Fitting a nanobody to a phage tail assembly chaperone-like domain

A tryptophan, next to a leucine and a valine, stands out on a short helix of our target, a phage tail assembly chaperone-like domain-containing protein. Our binder, a nanobody, sits against that helix and the strand that follows. Every structure and change in binding here comes from a computational model, and none is measured.

Target sequence: MRYNMNDALLVWKPDSEYVIRGESYSGLEWQSSDTKPTEEEITAKVTELNNAEPMRLLRVERDKRLAACDWRASSDLTLTNDWKTYRQALRDLPASASPKLDSYAELDLSSVSFPTEPS

Starting nanobody: QVQLQESGGGLVQAGGSLRLSCAASGHTSSITFMGWFRQAPGKEREFVGAISWSGRATSYADSVKDRFTISRDNAKNTVYLEMNNLKPEDTAVYYCAAVRVPRDSSGYLDPDYYWGQGTQVTVSS

Backbone model:
Amino acid sequence: MRYNMNDALLVWKPDSEYVIRGESYSGLEWQSSDTKPTEEEITAKVTELNNAEPMRLLRVERDKRLAACDWRASSDLTLTNDWKTYRQALRDLPASASPKLDSYAELDLSSVSFPTEPS
Amino acid sequence: QVQLQESGGGLVQAGGSLRLSCAASGHTSSITFMGWFRQAPGKEREFVGAISWSGRATSYADSVKDRFTISRDNAKNTVYLEMNNLKPEDTAVYYCAAVRVPRDSSGYLDPDYYWGQGTQVTVSS
């Protein structure tokens, strides 16, 4: 999910008291004693979160793929070398990938070279 | 794991009201905020409103800011969305979300989203 000012404040300032009505800084009514963030500070946080989102979604998808084969690593089974290699490639993927978002702000699967499952 | 159960959706005439509920269960102690999103057919899922876990911060999208109210019942781990003066444009599947915000090993914020299965709201003209 792509972040806006509303999301950024909830993530960044979970203990502050405020109301935001609408999607602009002018709708922000600060009610706690801590310092109200400036529009520039909030904009910087929005940028930080959006820049991190493709990699966050890659990790979510990668973890789903690991979970789908976790049963193969059960103590009463033998994890083959092909599956060990596949799982390690999944774990290594964030270090080399440059994920992007599609037009729906979801992970663009074509932007990532996921390893192929063993047969 | 956090499990979310929405309720309260349905069919209502334009100008009417509905109240959605979202009950959180499981590992709720680390939730930072809960919120509502909606998705109409053929459109992206969009933010509706959110409330911090303390109940002290609320946030509303432009399209609903004068008509919807979000609140939290601390004792029941439940968040409500009171929707008033409903319009046909409010027709959508409404999803509850709970968000935890751990920090990664570098200290950056790393939000985790948990989603409900959604509840249909249909506003007839």
């Amino acid at each position: 999910m792509r972040y806006n000012m509303n999301d950024a404040l909830l993530v960044w300032k979970p203990d502050s008291e405020y109301v935001i009505r609408g999607e602009s800084y002018s709708g922000l009514e600060w009610q706690s004693s801590d310092t109200k963030p400036t529009e520039e500070e909030i904009t910087a946080k929005v940028t930080e979160l959006n820049n991190a989102e493709p990699m966050r979604l890659l990790r979510v998808e990668r973890d789903k793929r690991l979970a789908a084969c976790d049963w193969r690593a059960s103590s009463d089974l033998t994890l083959t070398n092909d599956w060990k290699t596949y799982r390690q490639a999944l774990r290594d993927l964030p270090a080399s990938a440059s994920p992007k978002l599609d037009s729906y702000a979801e992970l663009d699967l074509s932007s990532v070279s996921f390893p192929t499952e063993p047969s | 794991q956090v499990q979310l159960q929405e309720s309260g959706g349905g069919l209502v005439q334009a100008g009417g009201s509905l109240r959605l509920s979202c009950a959180a269960s499981g590992h709720t102690s680390s939730i930072t905020f809960m919120g509502w999103f909606r998705q109409a057919p053929g459109k992206e899922r969009e933010f509706v409103g959110a409330i911090s876990w303390s109940g002290r911060a609320t946030s509303y999208a432009d399209s609903v800011k004068d008509r919807f109210t979000i609140s939290r019942d601390n004792a029941k781990n439940t968040v409500y969305l009171e929707m008033n003066n409903l319009k046909p444009e409010d027709t959508a599947v409404y999803y509850c979300a709970a968000v935890r915000v751990p920090r990664d090993s570098s200290g950056y914020l790393d939000p985790d989203y948990y989603w409900g299965q959604g509840t249909q709201v249909t506003v007839s003209s």

Numbering runs sequentially along each chain, without an antibody scheme. Replacements are always in the binder, and each round is compared with the parent, the best design so far.

Problem. We put isoleucine in place of Phe33 in CDR1 and leucine in place of Ala50 in CDR2. Both original residues rest on target Leu10, and Phe33 also on target Val11. Does the variant hold on more tightly?

Solution. Seemingly not; its predicted grip loosens, and it finds no reliable pose. Losing the ring or crowding the alanine's space could spoil the fit, but we cannot tell which.

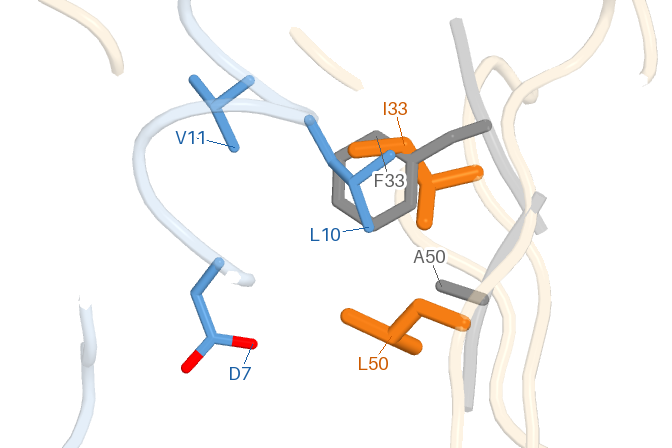
Isoleucine in place of Phe33 and leucine in place of Ala50, near target Leu10 and Val11, with old side chains gray, new ones orange and target residues blue. Here and below, any dashes link polar atoms that lie close in one sampled model; the description keeps to bonds found in a majority of the models.

Problem. Tyr108 in CDR3 lies against target Glu48. With serine in place of Tyr108, can the variant out-bind the parent?

Solution. No, it is predicted to fall short, and its placement is uncertain. Serine may be too short to supply a contact this parent needs.

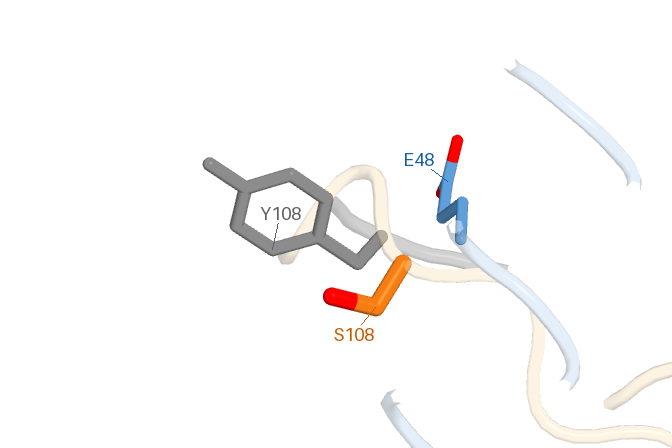
Serine in place of Tyr108, beside target Glu48.

Problem. Ala57 in CDR2 touches target Tyr18, while Leu109 in CDR3 covers target Val11 and Trp12. Do aspartate in place of Ala57 and methionine in place of Leu109 undermine the parent's hold?

Solution. Yes, the model says they do, and it cannot seat the variant convincingly. A charge beside an aromatic ring or a more flexible chain on the hydrophobic patch could be responsible.

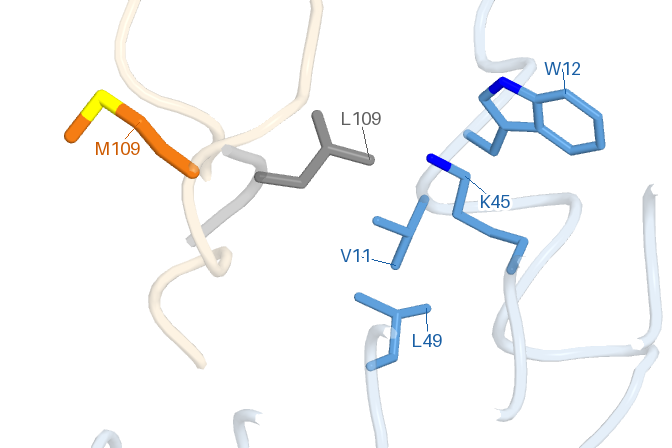
Methionine in place of Leu109, laid onto the parent's pose near target Val11 and Trp12.

Problem. What does tryptophan in place of Ala57, the neighbour of target Tyr18, do to the interaction on its own?

Solution. It loosens the computed interaction, leaving no dependable pose. Adjacent binder residues pair backbones with the target's strand, and so large a ring may obstruct that approach.

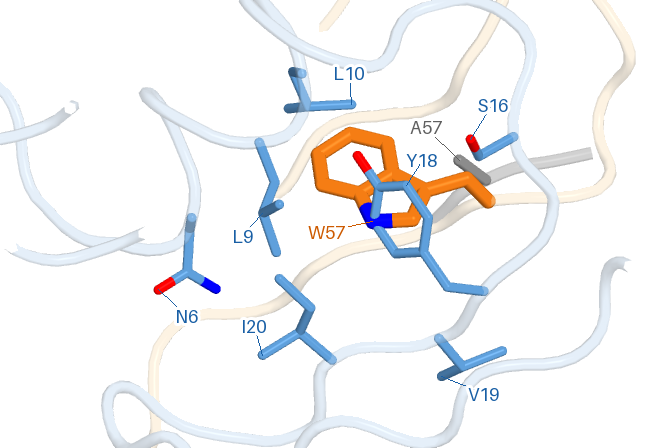
Tryptophan in place of Ala57, laid onto the parent's pose near target Leu10, Tyr18 and Ile20.

Problem. Take methionine in place of Ile51, a CDR2 residue that grazes target Leu10, and serine in place of Ala57, against target Tyr18. Does this variant grip more tightly?

Solution. Seemingly not; predicted binding weakens, with no settled pose. Position 57 may prefer something small and nonpolar, although methionine could be at fault here. Our parent is still the starting design.

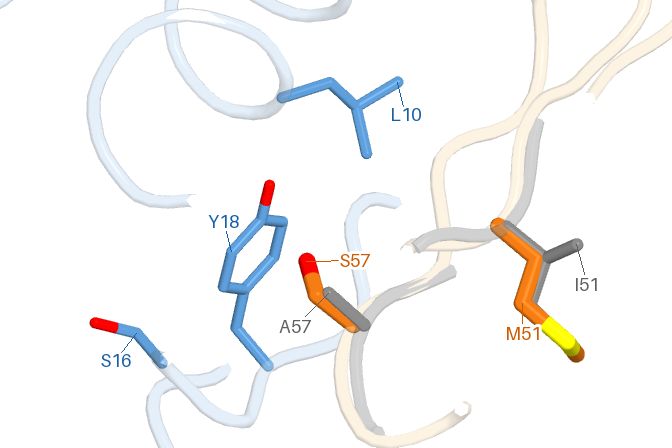
Serine in place of Ala57 and methionine in place of Ile51, laid onto the parent's pose near target Leu10 and Tyr18.

Problem. Thr58 in CDR2 forms backbone hydrogen bonds with target Tyr18 and Ile20. Can arginine in place of Thr58 out-bind the parent?

Solution. Yes, by prediction it can, and this variant becomes the parent. The same backbone bonds persist, as suits a pairing that needs no particular side chain. The contacts do not explain the gain.

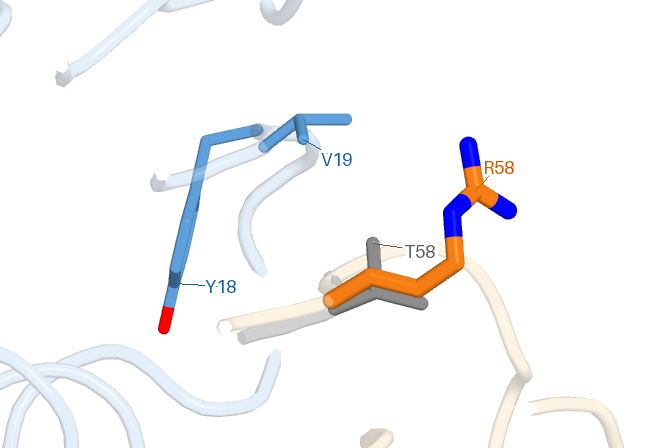
Arginine in place of Thr58, beside target Tyr18 and Val19.

Problem. Next door, Ser59 hydrogen-bonds to target Asn6 and touches target Ile20. Does arginine in place of Ser59 undermine what the parent does well?

Solution. Yes, it undermines the modelled binding. Arginine touches both residues but loses the hydrogen bond, and the binder shifts. Leu109 gains target Tyr3, while Thr32 leaves target Pro14 and Asp62 loses some contact with target Gly22 and Glu23. The space probably suits a small hydroxyl.

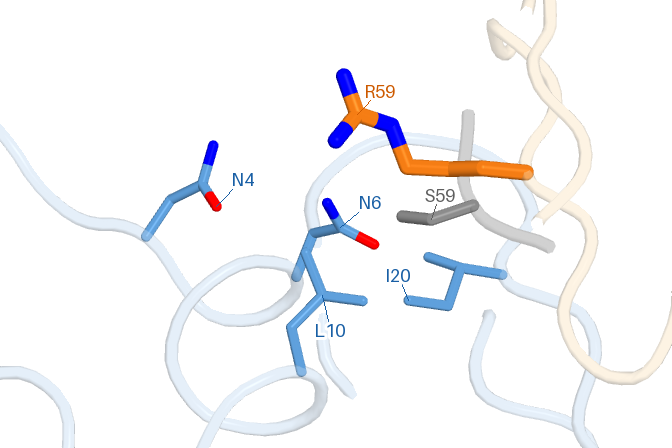
Arginine in place of Ser59, near target Asn6 and Ile20.

Problem. Leu109 nestles against target Val11, Trp12 and Lys45. What does glutamine in place of Leu109 do to the interaction?

Solution. It greatly loosens the predicted interaction, and no credible pose emerges. Glutamine is of similar size, so the likely trouble is a polar amide on a greasy surface.

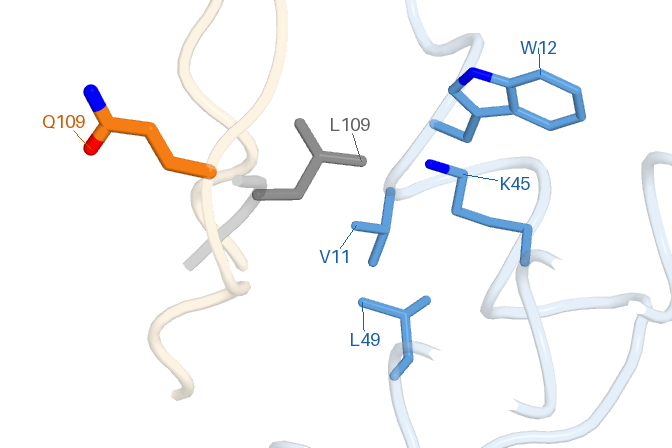
Glutamine in place of Leu109, laid onto the parent's pose near target Val11, Trp12 and Lys45.

Problem. Tyr113 in CDR3 lies against target Arg2 and Tyr3, hydrogen-bonding to the arginine. With tryptophan in place of Tyr113, does the binder hold on more tightly?

Solution. Seemingly yes; the computed grip tightens, and we carry tryptophan forward alongside Arg58. It touches both residues still, but now hydrogen-bonds to target Tyr3. The broader ring plausibly covers this end of the target better.

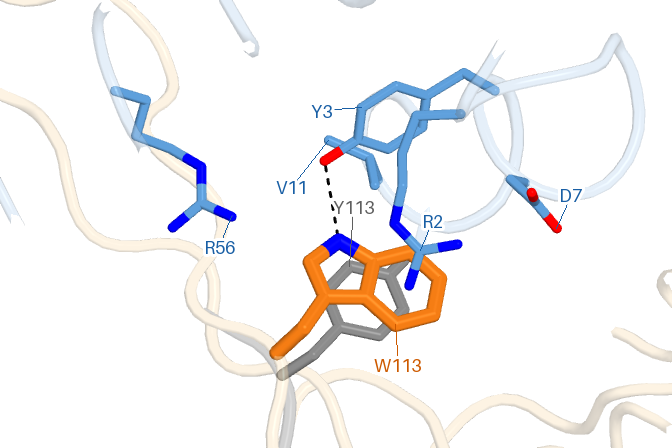
Tryptophan in place of Tyr113, near target Arg2, Tyr3 and Arg56.

Problem. In this parent, Tyr108 only brushes target Glu48. Can serine in place of Tyr108 out-bind it?

Solution. No, the prediction is a tie, so tyrosine stays. Serine makes no lasting contact. The same replacement hurt earlier, which suggests that the ring matters less once Arg58 and Trp113 are present.

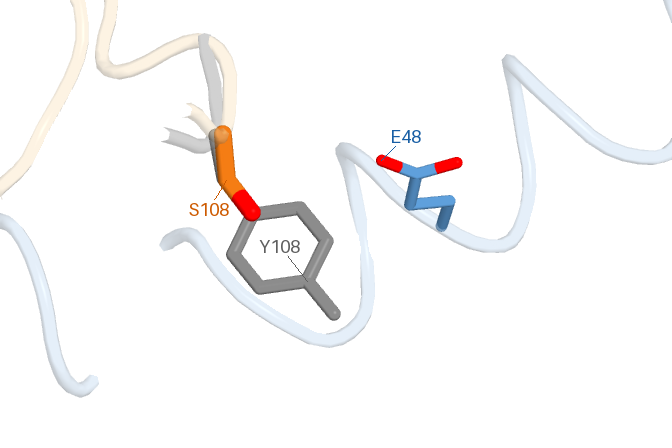
Serine in place of Tyr108 in the updated parent, beside target Glu48.

Problem. In CDR3, Val101 touches target Val11, and Leu109 touches target Val11 and Trp12. Do isoleucine in place of Val101 and lysine in place of Leu109 undermine the parent's hold?

Solution. Yes, predicted binding suffers. Isoleucine keeps its contact, but lysine leaves the patch and merely skims target Leu49. Binder Pro111 also loses target Tyr3, Val11 and Leu49. A charge on hydrophobic ground is the likelier cause, though it is not tested alone.

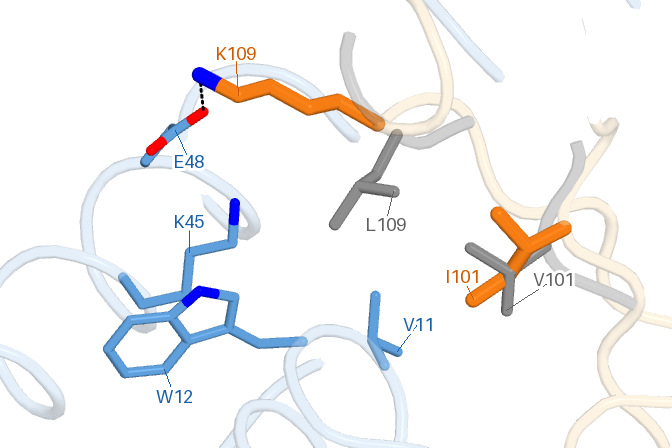
Lysine in place of Leu109 and isoleucine in place of Val101, near target Val11, Trp12, Lys45 and Glu48.

Problem. Pro111 in CDR3 fits against target Tyr3, Val11 and Leu49, and its backbone hydrogen-bonds to target Arg56. What does threonine in place of Pro111 do to the interaction?

Solution. It loosens the modelled interaction sharply. Threonine only just reaches target Arg2, and the binder moves, gaining contacts with target Val19 and Arg21 while Thr32, Phe33 and Phe47 let go of target Pro14, Val11 and Asn6 respectively. Proline's rigid, nonpolar ring probably both shapes the loop and fills this hollow.

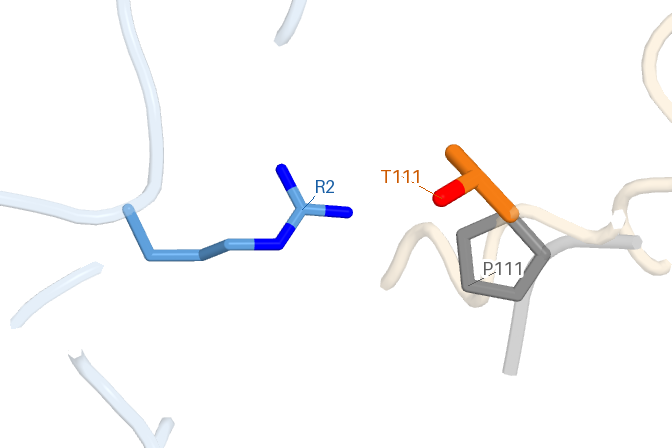
Threonine in place of Pro111, near target Arg2, with the parent laid onto the new pose.

Problem. Now try leucine in place of Pro111, in that same hollow, and tyrosine in place of Trp113, which engages target Arg2 and Tyr3. Is the hold any tighter?

Solution. Seemingly not; the predicted grip slackens. Leucine keeps only target Tyr3, and tyrosine scarcely meets target Arg2. Binder Phe47 loses target Asn6 and Leu109 loses target Trp12, though Lys65 gains a backbone hydrogen bond to target Arg21. Hydrophobicity alone may not substitute for proline, but undoing the tryptophan probably costs something too.

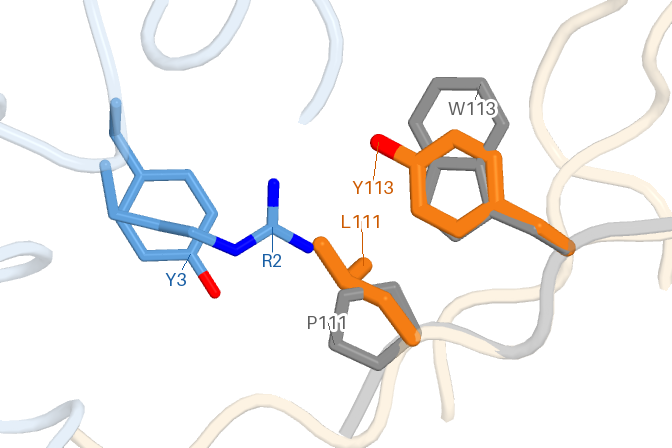
Leucine in place of Pro111 and tyrosine in place of Trp113, near target Arg2 and Tyr3, with the parent laid onto the new pose.

Problem. Asp110 in CDR3 makes glancing contact with target Arg56. Can asparagine in place of Asp110 out-bind the parent?

Solution. No, it ties in the model, and we keep aspartate. The contact stays faint, so the negative charge apparently contributes little.

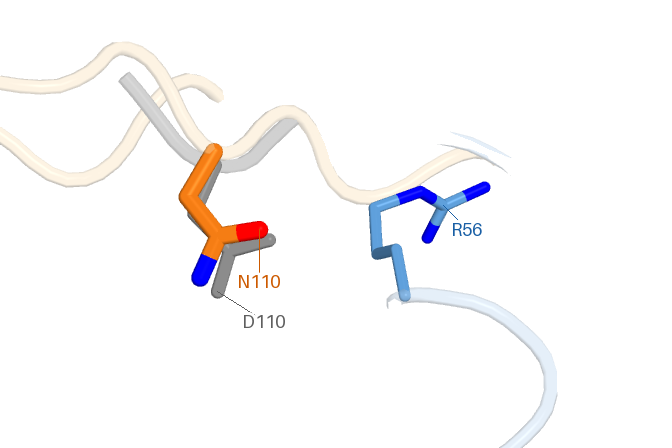
Asparagine in place of Asp110, beside target Arg56.

Problem. Ser52 in CDR2 lightly touches target Leu10 and Pro14. Does methionine in place of Ser52 undermine the parent's hold?

Solution. Yes, the predicted loss is large, and the variant has no trustworthy pose. A light contact need not mean spare room, and methionine is probably too long.

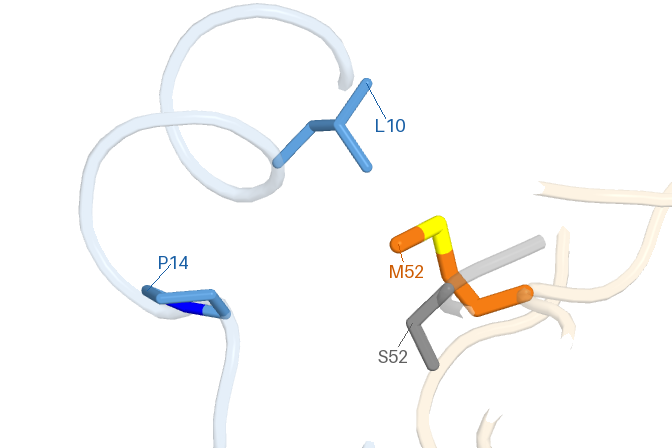
Methionine in place of Ser52, near target Leu10 and Pro14.

Problem. We return to Ser59, which hydrogen-bonds to target Asn6 and rests on target Ile20. What does aspartate in place of Ser59 do to the interaction?

Solution. It loosens the computed interaction severely, and the pose becomes uncertain. With both charges faring worse, this spot seems to want a small, neutral hydrogen-bonding group.

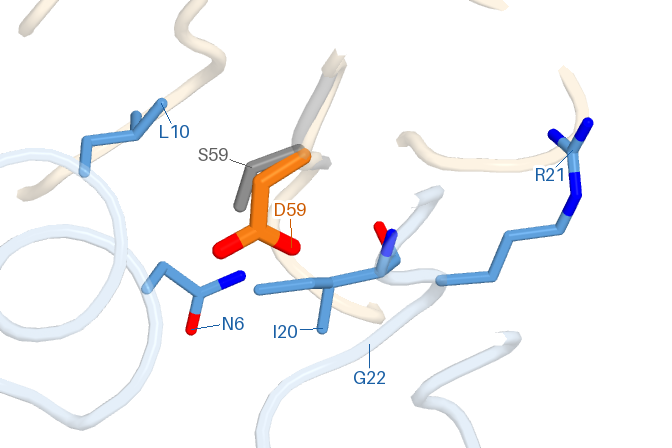
Aspartate in place of Ser59, laid onto the parent's pose near target Asn6, Leu10 and Ile20.

Problem. In CDR3, Pro102 has no consistent target contact, and Tyr108 just grazes target Glu48. With arginine in place of Pro102 and lysine in place of Tyr108, does the binder hold on more tightly?

Solution. Seemingly yes; the predicted grip is far tighter, and both are kept. Lysine settles against target Glu48, while arginine makes no regular contact. In the framework, Phe37 gains target Met1, and Glu44 forms a salt bridge with target Arg2 and touches target Tyr104. Charge attraction or a reshaped loop could be at work, and neither replacement can take sole credit.

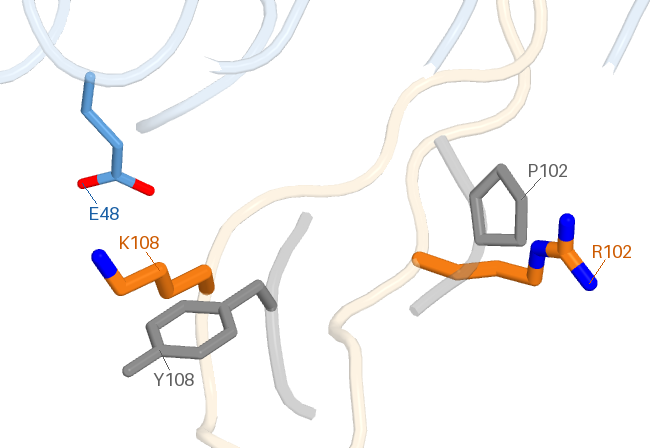
Lysine in place of Tyr108 and arginine in place of Pro102, with target Glu48.

That variant is our best overall, carrying Arg58, Arg102, Lys108 and Trp113. It is predicted to bind far better than the start, with a confidently modelled interface.

Final nanobody: QVQLQESGGGLVQAGGSLRLSCAASGHTSSITFMGWFRQAPGKEREFVGAISWSGRARSYADSVKDRFTISRDNAKNTVYLEMNNLKPEDTAVYYCAAVRVRRDSSGKLDPDWYWGQGTQVTVSS

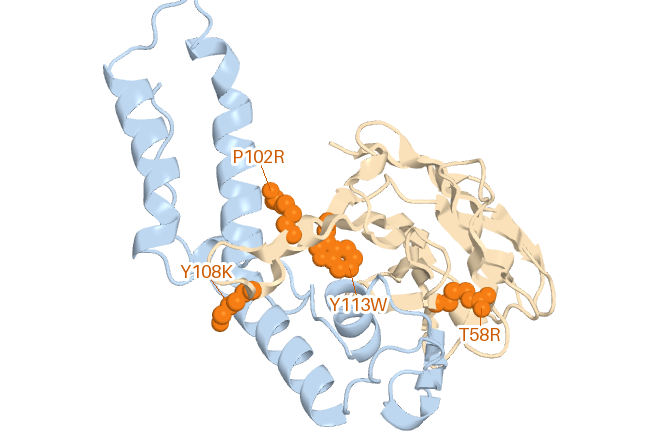
The whole final complex, with the target pale blue, the binder pale orange and the side chains that differ from the start as orange spheres.

So what does this target want? The predictions favor nonpolar cover for its Leu10, Val11, Trp12 and Leu49, supplied by binder Phe33, Val101 and especially Leu109 and the rigid Pro111. They favor tryptophan at binder position 113, against target Tyr3, and lysine at 108, by target Glu48, at least in company with Arg102.

Along target Tyr18 to Gly22, the favored designs keep backbone pairing through binder Arg56, Arg58 and Tyr60, with binder Arg56 also forming a salt bridge to target Glu17. The side chains at binder positions 52, 57 and 59 are best left small, with serine at 59 bonding to target Asn6. The predictions argue against bulk at those positions, charge at 59, polar groups at 109 and giving up the proline at 111.